Redesigning a nanobody against an Acinetobacter DUF427 domain-containing protein

Target, a DUF427 domain-containing protein from an unclassified Acinetobacter: MYSKDYFIKTDERNTPVTIIRDGGIWGAACIHRVYINNKKVFALKPNERATVYLSPQEYEIKVDLAASSFCPYSQVEEMINLEPNSQHTYRIASTLSVNEALQLIKVN

Starting nanobody, numbered sequentially rather than by an antibody scheme: EVKLVESGGGLVQPGGSLRLSCAASGSDKIIDYFGWYRQTPGKQRDLVADILKSGRAGYGDSVKGRFTISRDNTKNTVYLQMNSLKPEDTAVYYCYGPLGIFGEYWGQGTQVTVSS

In silico complex, binder last:
């Protein structure tokens, strides 16, 4: 079950964080699942994005792939620190290199 | 809201056949991916077969040649034809689709029991 709470802006959680999935090398059958502090929050198909509202604190962001006949499992984790009165945007990118790595890339 | 509803499970003798169906409702778009997974008590769900919007299909090694996955894009429905059933095919079968920003959808499951 995906948690929907982070999509609701509150007085405590008012820092917007946008996560964008690049078009990438995998198709829509290879959804990218996004976790915030180990809670599953949303999933993205190619070129989709989502904005959540978090408190100005440190979070662990994890992205993984739902394994299937058409999609190998992979994951990436990053610690992010949110400052008050800020906004943050990250891209999920992938490579076809020997390592098949996912990356979270800060947009600035 | 999108829902996945499975049907077609039941009790069958070894060597028999069943056909499972899973209909996706609540979406006007053709579903990009359907998967059939199965689970026995105490174990994780295992991929049985999956299929893309194009009709390209994949199968788990234990079911190749016996099971056939297909789909009807006009009905957003996926099917699993299960032939030559064995006792080890006994499980709850789940339909799966990665359907949108609020995630992956699973059906409630349909029991398949292969027993004398």
């Amino acid at each position: 079950m995906y948690s929907k709470d982070y999509f609701i802006k509150t007085d405590e959680r008012n820092t917007p964080v946008t996560i964008i999935r690049d078009g990438g090398i995998w198709g829509a059958a290879c959804i990218h699942r996004v976790y915030i502090n180990n809670k599953k929050v949303f999933a993205l198909k190619p070129n989709e994005r989502a904005t959540v509202y978090l408190s100005p604190q440190e979070y662990e962001i994890k992205v993984d792939l739902a394994a299937s006949s058409f999609c190998p499992y992979s994951q990436v984790e990053e610690m992010i620190n949110l400052e008050p009165n800020s906004q943050h945007t990250y891209r999920i990118a992938s490579t076809l290199s020997v390592n098949e790595a996912l990356q979270l890339i800060k947009v600035n | 809201e999108v829902k996945l509803v499975e049907s077609g499970g039941g009790l069958v003798q070894p060597g028999g056949s069943l056909r499972l169906s899973c209909a996706a409702s609540g979406s006007d778009k053709i579903i990009d991916y359907f998967g059939w997974y199965r689970q026995t008590p105490g174990k994780q769900r295992d991929l049985v077969a999956d299929i893309l919007k194009s009709g390209r299909a994949g199968y788990g090694d234990s079911v190749k040649g016996r099971f056939t996955i297909s789909r009807d894009n006009t009905k957003n429905t996926v099917y699993l034809q299960m032939n030559s059933l064995k006792p080890e095919d006994t499980a709850v079968y789940y339909c799966y689709g990665p359907l949108g920003i609020f995630g992956e959808y699973w059906g409630q499951g349909t029991q398949v029991t292969v027993s004398s």

All structures and binding outcomes below were predicted computationally, and none was measured.

1. The first round applied I51D+L99D+E104T to the starting nanobody, the initial baseline. Ile51 grazed target Phe70, and Leu99 had no consistent partner. Glu104, in CDR3, hydrogen-bonded to target Tyr2, touched Ile31 and formed salt bridges with Arg33 and Lys40. The variant ranked far worse, with no reliable pose. Threonine cannot form those salt bridges, though either new aspartate could also have hurt.

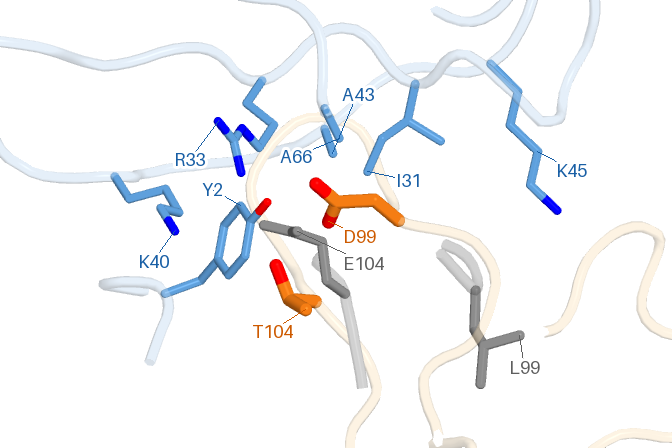
E104T and L99D overlaid on the baseline pose near target Tyr2, Arg33 and Lys40, with old side chains gray, new ones orange and target residues blue. These views use one predicted model apiece and draw its polar contacts as dashes; a bond that most other predictions lack is treated as absent in the text.

2. Y96F removed the hydroxyl from a CDR3 tyrosine that only brushed target Ile31 and Ala66. The modelled interface deteriorated, and the binder's placement became uncertain. Such faint contacts did not explain this; the hydroxyl may have supported the nanobody's own structure.

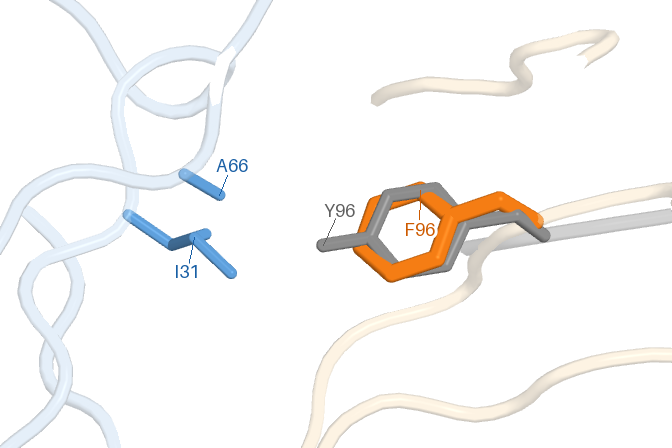
Y96F beside target Ile31 and Ala66.

3. G58Q+Y96F+L99P combined that replacement with changes at CDR2's Gly58, at the fringe of target Ser69 and Phe70, and at Leu99, which lacked a steady contact. This ranked far worse and gave no dependable complex. Beyond the known cost of Y96F, glutamine may have crowded the interface, or proline constrained CDR3.

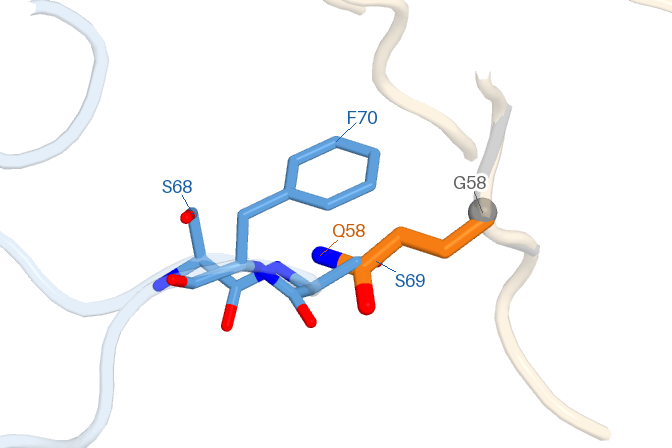
G58Q superimposed on the baseline pose near target Ser68, Ser69 and Phe70.

4. D32E lengthened a CDR1 acid that lay against target Ala28 and paired with Lys45. The ranking was essentially unchanged, and Asp32 stayed. Glutamate kept the Ala28 contact without the salt bridge, suggesting that this charge pair contributed little here.

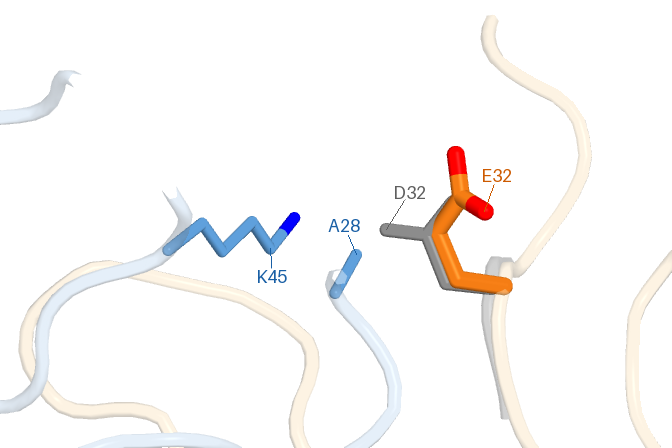
D32E with target Ala28 and Lys45.

5. P98F put an aromatic ring in place of the CDR3 proline resting on target Ile31. The design ranked worse, and no pose could be trusted. Phenylalanine may have fitted too poorly to compensate for losing proline's rigidity.

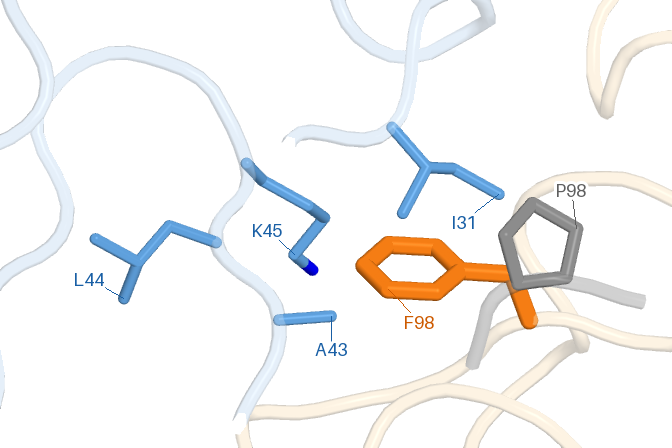
P98F near target Ile31, Ala43, Leu44 and Lys45.

6. D32Y+L52F+Y96F introduced rings at Asp32, the partner of target Ala28 and Lys45, and Leu52, which leaned on target Phe70. It also altered Tyr96 again, near target Ile31. The modelled interface deteriorated sharply, leaving no credible pose. The added bulk may have compounded the Y96F penalty.

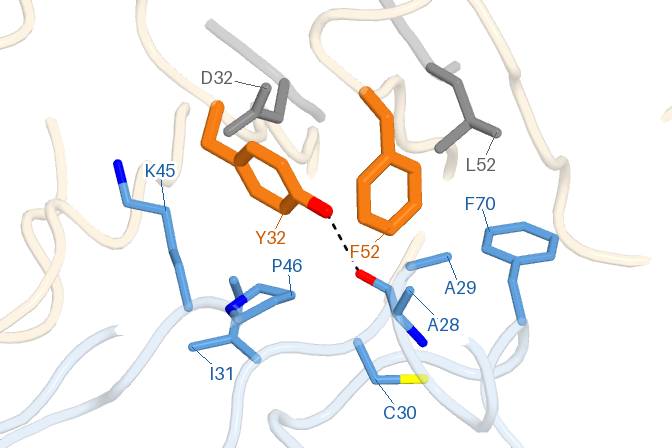
D32Y and L52F around target Ala28, Lys45 and Phe70.

7. L52V+R56H+I101V shortened three side chains. Leu52 and Arg56 of CDR2 both contacted target Phe70, while CDR3's Ile101 touched target Ala50 and made a backbone-to-backbone hydrogen bond with Ala43. The combination ranked worse, without a settled binding mode. Reduced packing was a possible cause, but no single replacement could be blamed.

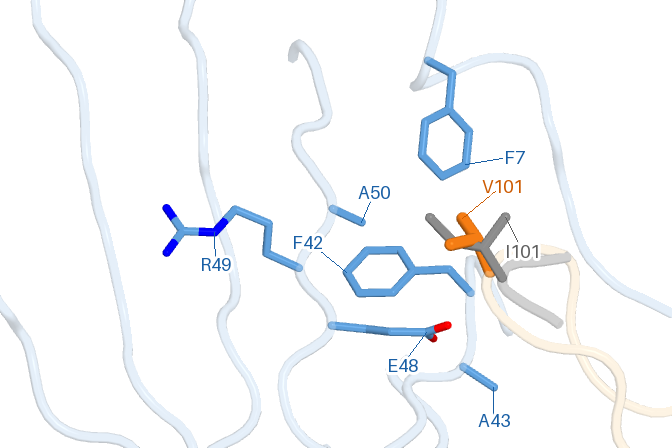
I101V near target Phe7, Phe42, Ala43 and Ala50.

8. Y33R+I51Y+I101V changed CDR1's Tyr33, which lay against target Ala29, Ser68 and Phe70, together with Ile51 at the edge of Phe70 and Ile101 beside target Ala43 and Ala50. It ranked far below the baseline and could not be placed reliably. Arginine was plausibly a poor substitute for a ring on this uncharged patch, although the effects were not separated.

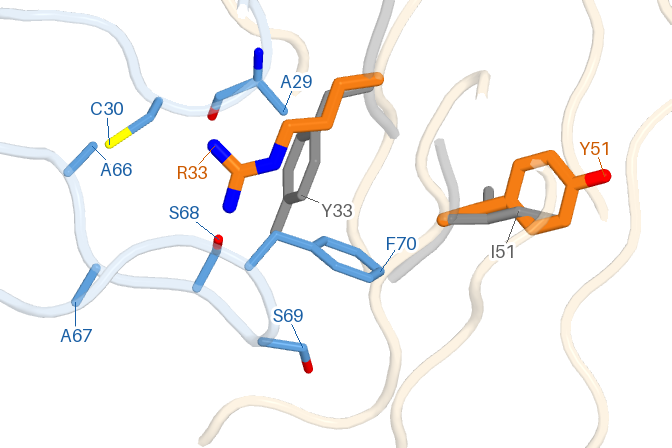
Y33R and I51Y overlaid on the baseline pose by target Ala29, Ser68 and Phe70.

9. P98W+I101F+F102W enlarged three CDR3 residues. On the target, Pro98 touched Ile31, Ile101 met Ala43 and Ala50, and Phe102 lay on Lys4 and Phe7. The modelled interface improved, making this the baseline. Trp98 added target Ala43 and Lys45, and Phe101 added Phe7, Phe42 and Leu44 while preserving the backbone bond. Trp102 added Tyr2, Phe42 and a hydrogen bond to the Val41 backbone. Together the rings probably covered this largely hydrophobic surface more fully, outweighing a few lost contacts with target Ala28, Ala29 and Ile31.

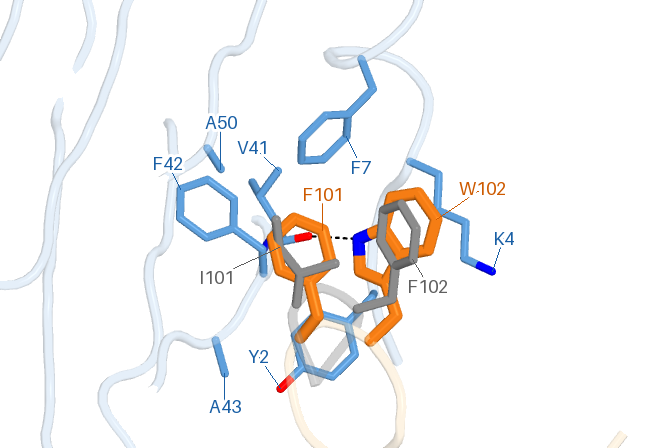
I101F and F102W among target Tyr2, Phe7, Val41, Phe42 and Ala43.

10. F101M exchanged the ring contacting target Phe7, Phe42, Leu44 and Ala50 for a flexible chain. The result ranked worse. Methionine retained the Ala43 backbone bond and most of the packing but lost Leu44, so the broad, rigid ring seemed to fill this site better.

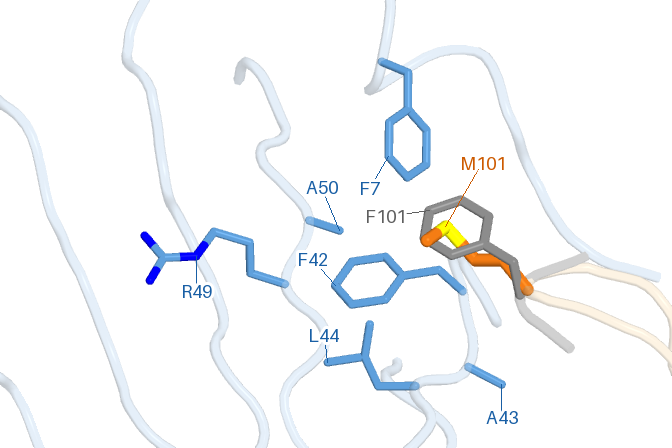
F101M with target Phe7, Phe42, Leu44 and Ala50.

11. Y33L+Y96D+F101M repeated that replacement and removed two more rings: Tyr33, against target Ser68 and Phe70, and Tyr96, just reaching Ile31. The modelled interface deteriorated severely, with no convincing pose. Since F101M alone had cost less, one or both tyrosine replacements probably added damage.

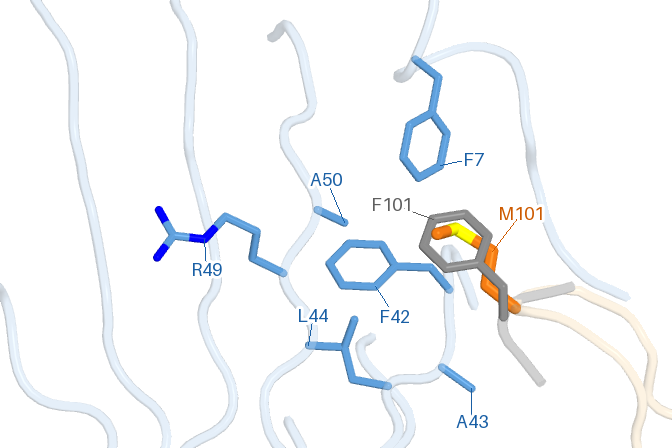
F101M near target Phe7, Phe42, Ala43 and Leu44.

12. L52N made a polar residue of the CDR2 leucine touching target Ala29 and Phe70. It ranked better and was carried forward. Asn52 kept only Phe70, while binder Tyr33 regained target Ala29 and Tyr96 settled against Ile31. Binder Glu104 lost its hydrogen bond to target Tyr2. The benefit may have been indirect, coming from a small shift in how the nanobody sat.

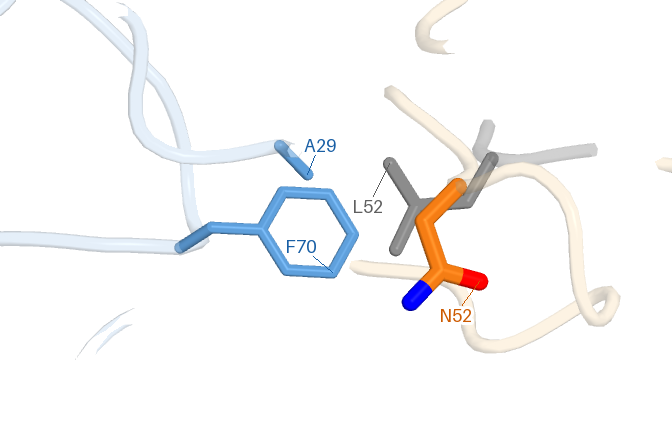
L52N beside target Ala29 and Phe70.

13. F101L tried a branched aliphatic side chain in place of the ring lying among target Phe7, Phe42, Leu44 and Ala50. The modelled interface deteriorated. Leucine kept only the backbone bond to Ala43, and neighboring Trp102 lost its hold on target Val41 and Phe42. Phe101 therefore appeared both to pack directly and to help position Trp102.

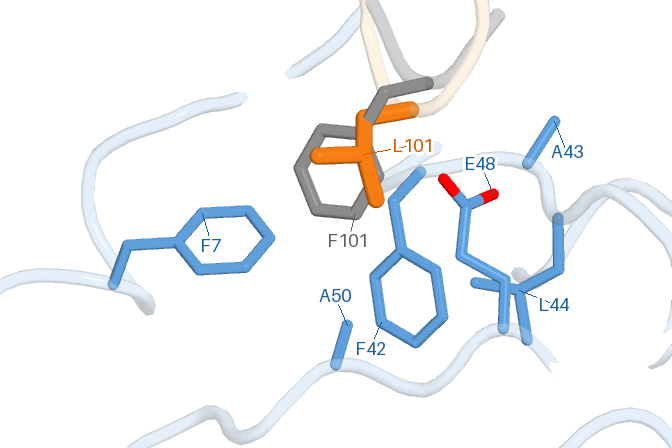
F101L among target Phe7, Phe42, Leu44 and Ala50.

14. G58H+W98L+E104N altered Gly58, which skimmed target Ser69; Trp98, which spanned target Ile31, Ala43, Leu44 and Lys45; and Glu104, which touched target Tyr2 and paired with Lys40. The variant ranked far worse, its pose unresolved. A smaller packing surface, a missing charge and crowding at position 58 were all candidate causes.

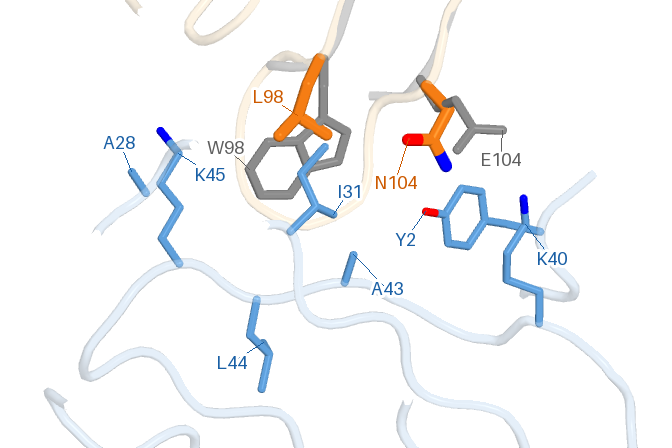
W98L and E104N superimposed on the baseline pose near target Tyr2, Ile31, Lys40 and Lys45.

15. In G58P+W98R+F101W, the affected residues were Gly58 near target Ser69, Trp98 across target Ile31 and Ala43 to Lys45, and Phe101 against target Phe7 and Phe42. A steep fall in ranking followed, and no reliable complex emerged. Arginine may have been repelled by target Lys45, tryptophan may have overfilled its site, or proline may have strained CDR2.

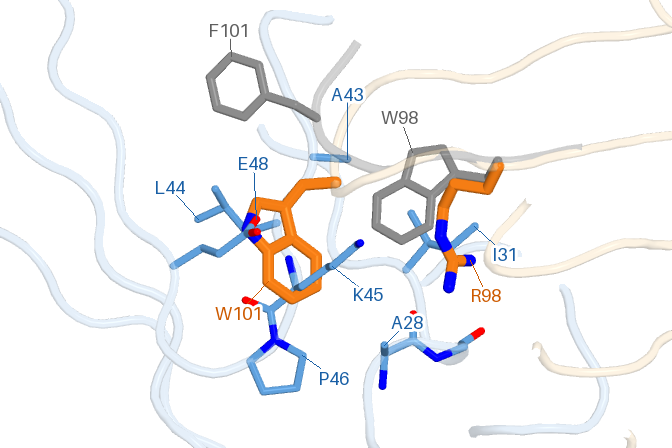
F101W and W98R overlaid on the baseline pose near target Ile31, Ala43, Leu44 and Lys45.

16. F34Y+R56I+W102L involved Phe34, which had no regular target partner, and Arg56, which lay on target Phe70. The third residue, Trp102, contacted target Tyr2, Lys4, Phe7 and Phe42 and bonded to the Val41 backbone. The modelled interface deteriorated greatly. Tyr34 made no steady contact, Ile56 hardly reached Phe70, and Leu102 lost Phe7 and the hydrogen bond, which its side chain cannot donate. The losses at positions 56 and 102 were the likeliest explanation.

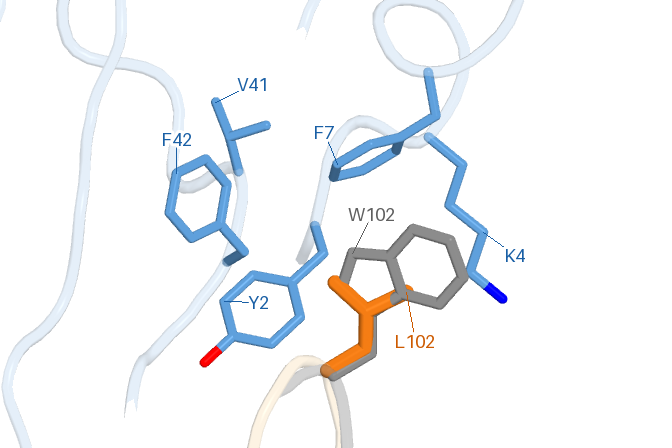
W102L with target Tyr2, Lys4, Phe7, Val41 and Phe42.

17. G100A added a methyl group to a CDR3 glycine in only glancing contact with target Ala43 and Lys45. The design ranked far worse and had no trustworthy pose. The loop may have needed a backbone conformation that favors glycine, or lacked room for any side chain there.

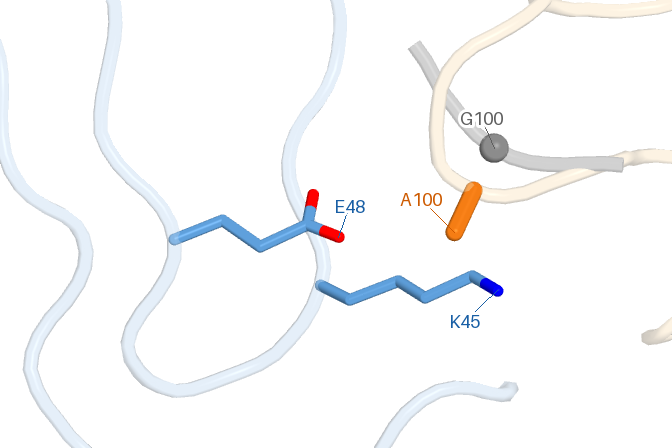
G100A superimposed on the baseline pose near target Lys45 and Glu48.

18. N52E placed an acid where Asn52 met target Phe70. The ranking held about level, so asparagine remained. Glutamate maintained the contact, suggesting that this position tolerated different polar side chains.

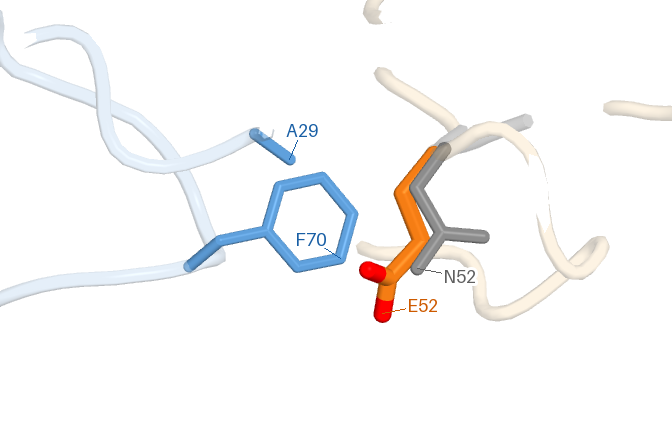
N52E next to target Ala29 and Phe70.

19. F34Y+K53E+L99N changed Phe34 in CDR1 and Lys53 in CDR2, neither in steady contact with the target, and Leu99, which brushed target Lys45. The modelled interface improved, and all three were kept. Tyr34 still had no partner, Glu53 grazed target Ala28 and Ala29, Asn99 stayed near Lys45, and binder Asp32 recovered its Ala28 contact. These small changes did not clearly explain the gain. Tyr34's presence here did suggest that it was not the main problem in round 16.

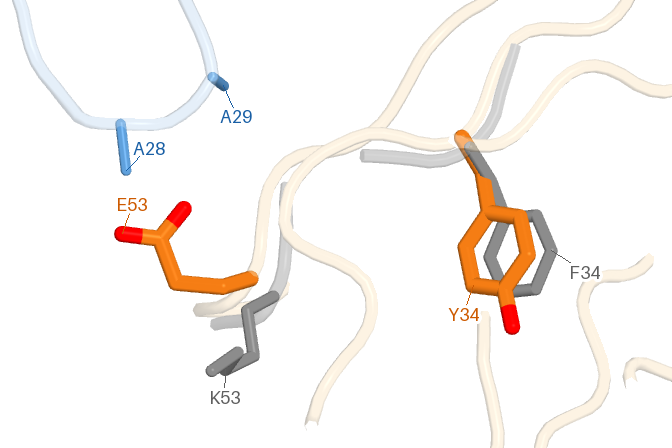
K53E and F34Y near target Ala28 and Ala29.

The round 19 design, carrying F34Y+L52N+K53E+P98W+L99N+I101F+F102W, was the best overall. It ranked far better than the start and had a confidently predicted interface.

Final nanobody: EVKLVESGGGLVQPGGSLRLSCAASGSDKIIDYYGWYRQTPGKQRDLVADINESGRAGYGDSVKGRFTISRDNTKNTVYLQMNSLKPEDTAVYYCYGWNGFWGEYWGQGTQVTVSS

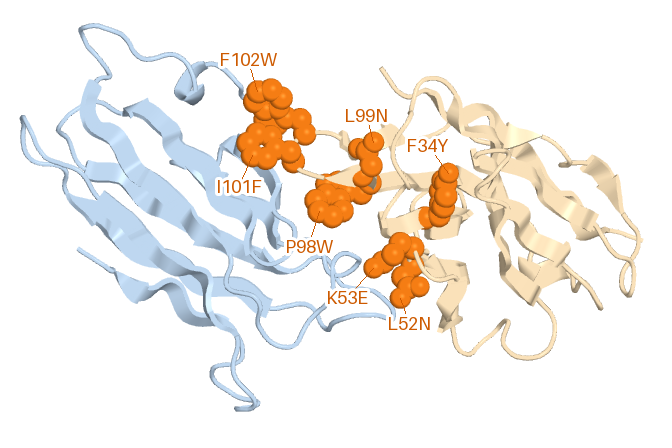
The final complex, with the target pale blue, the binder pale orange and side chains that differ from the start shown as orange spheres.

Against this target, the predictions favor an aromatic CDR3. Binder Trp98 covered target Ile31 and Ala43 to Lys45, Phe101 packed against Phe7, Phe42, Leu44 and Ala50, and Trp102 reached Tyr2, Lys4, Phe7 and Phe42. Hydrogen bonds to the target backbone at Val41 and Ala43 accompanied this packing. Phenylalanine at 101 has the clearest support, since methionine and leucine each ranked worse alone; the tryptophans were only tested in combinations.

Around target Ser68 to Phe70, the models favor retaining binder Tyr33, Leu47, Arg56 and Asp50, which hydrogen-bonded to Ser69, with polar asparagine or glutamate at 52. Binder Glu104 and Asp32 complemented target Lys40 and Lys45, although the latter salt bridge looked dispensable. The predictions argue against shrinking the CDR3 rings, removing Tyr96's hydroxyl or adding a side chain at Gly100. The last two show that a residue with little direct target contact can still matter.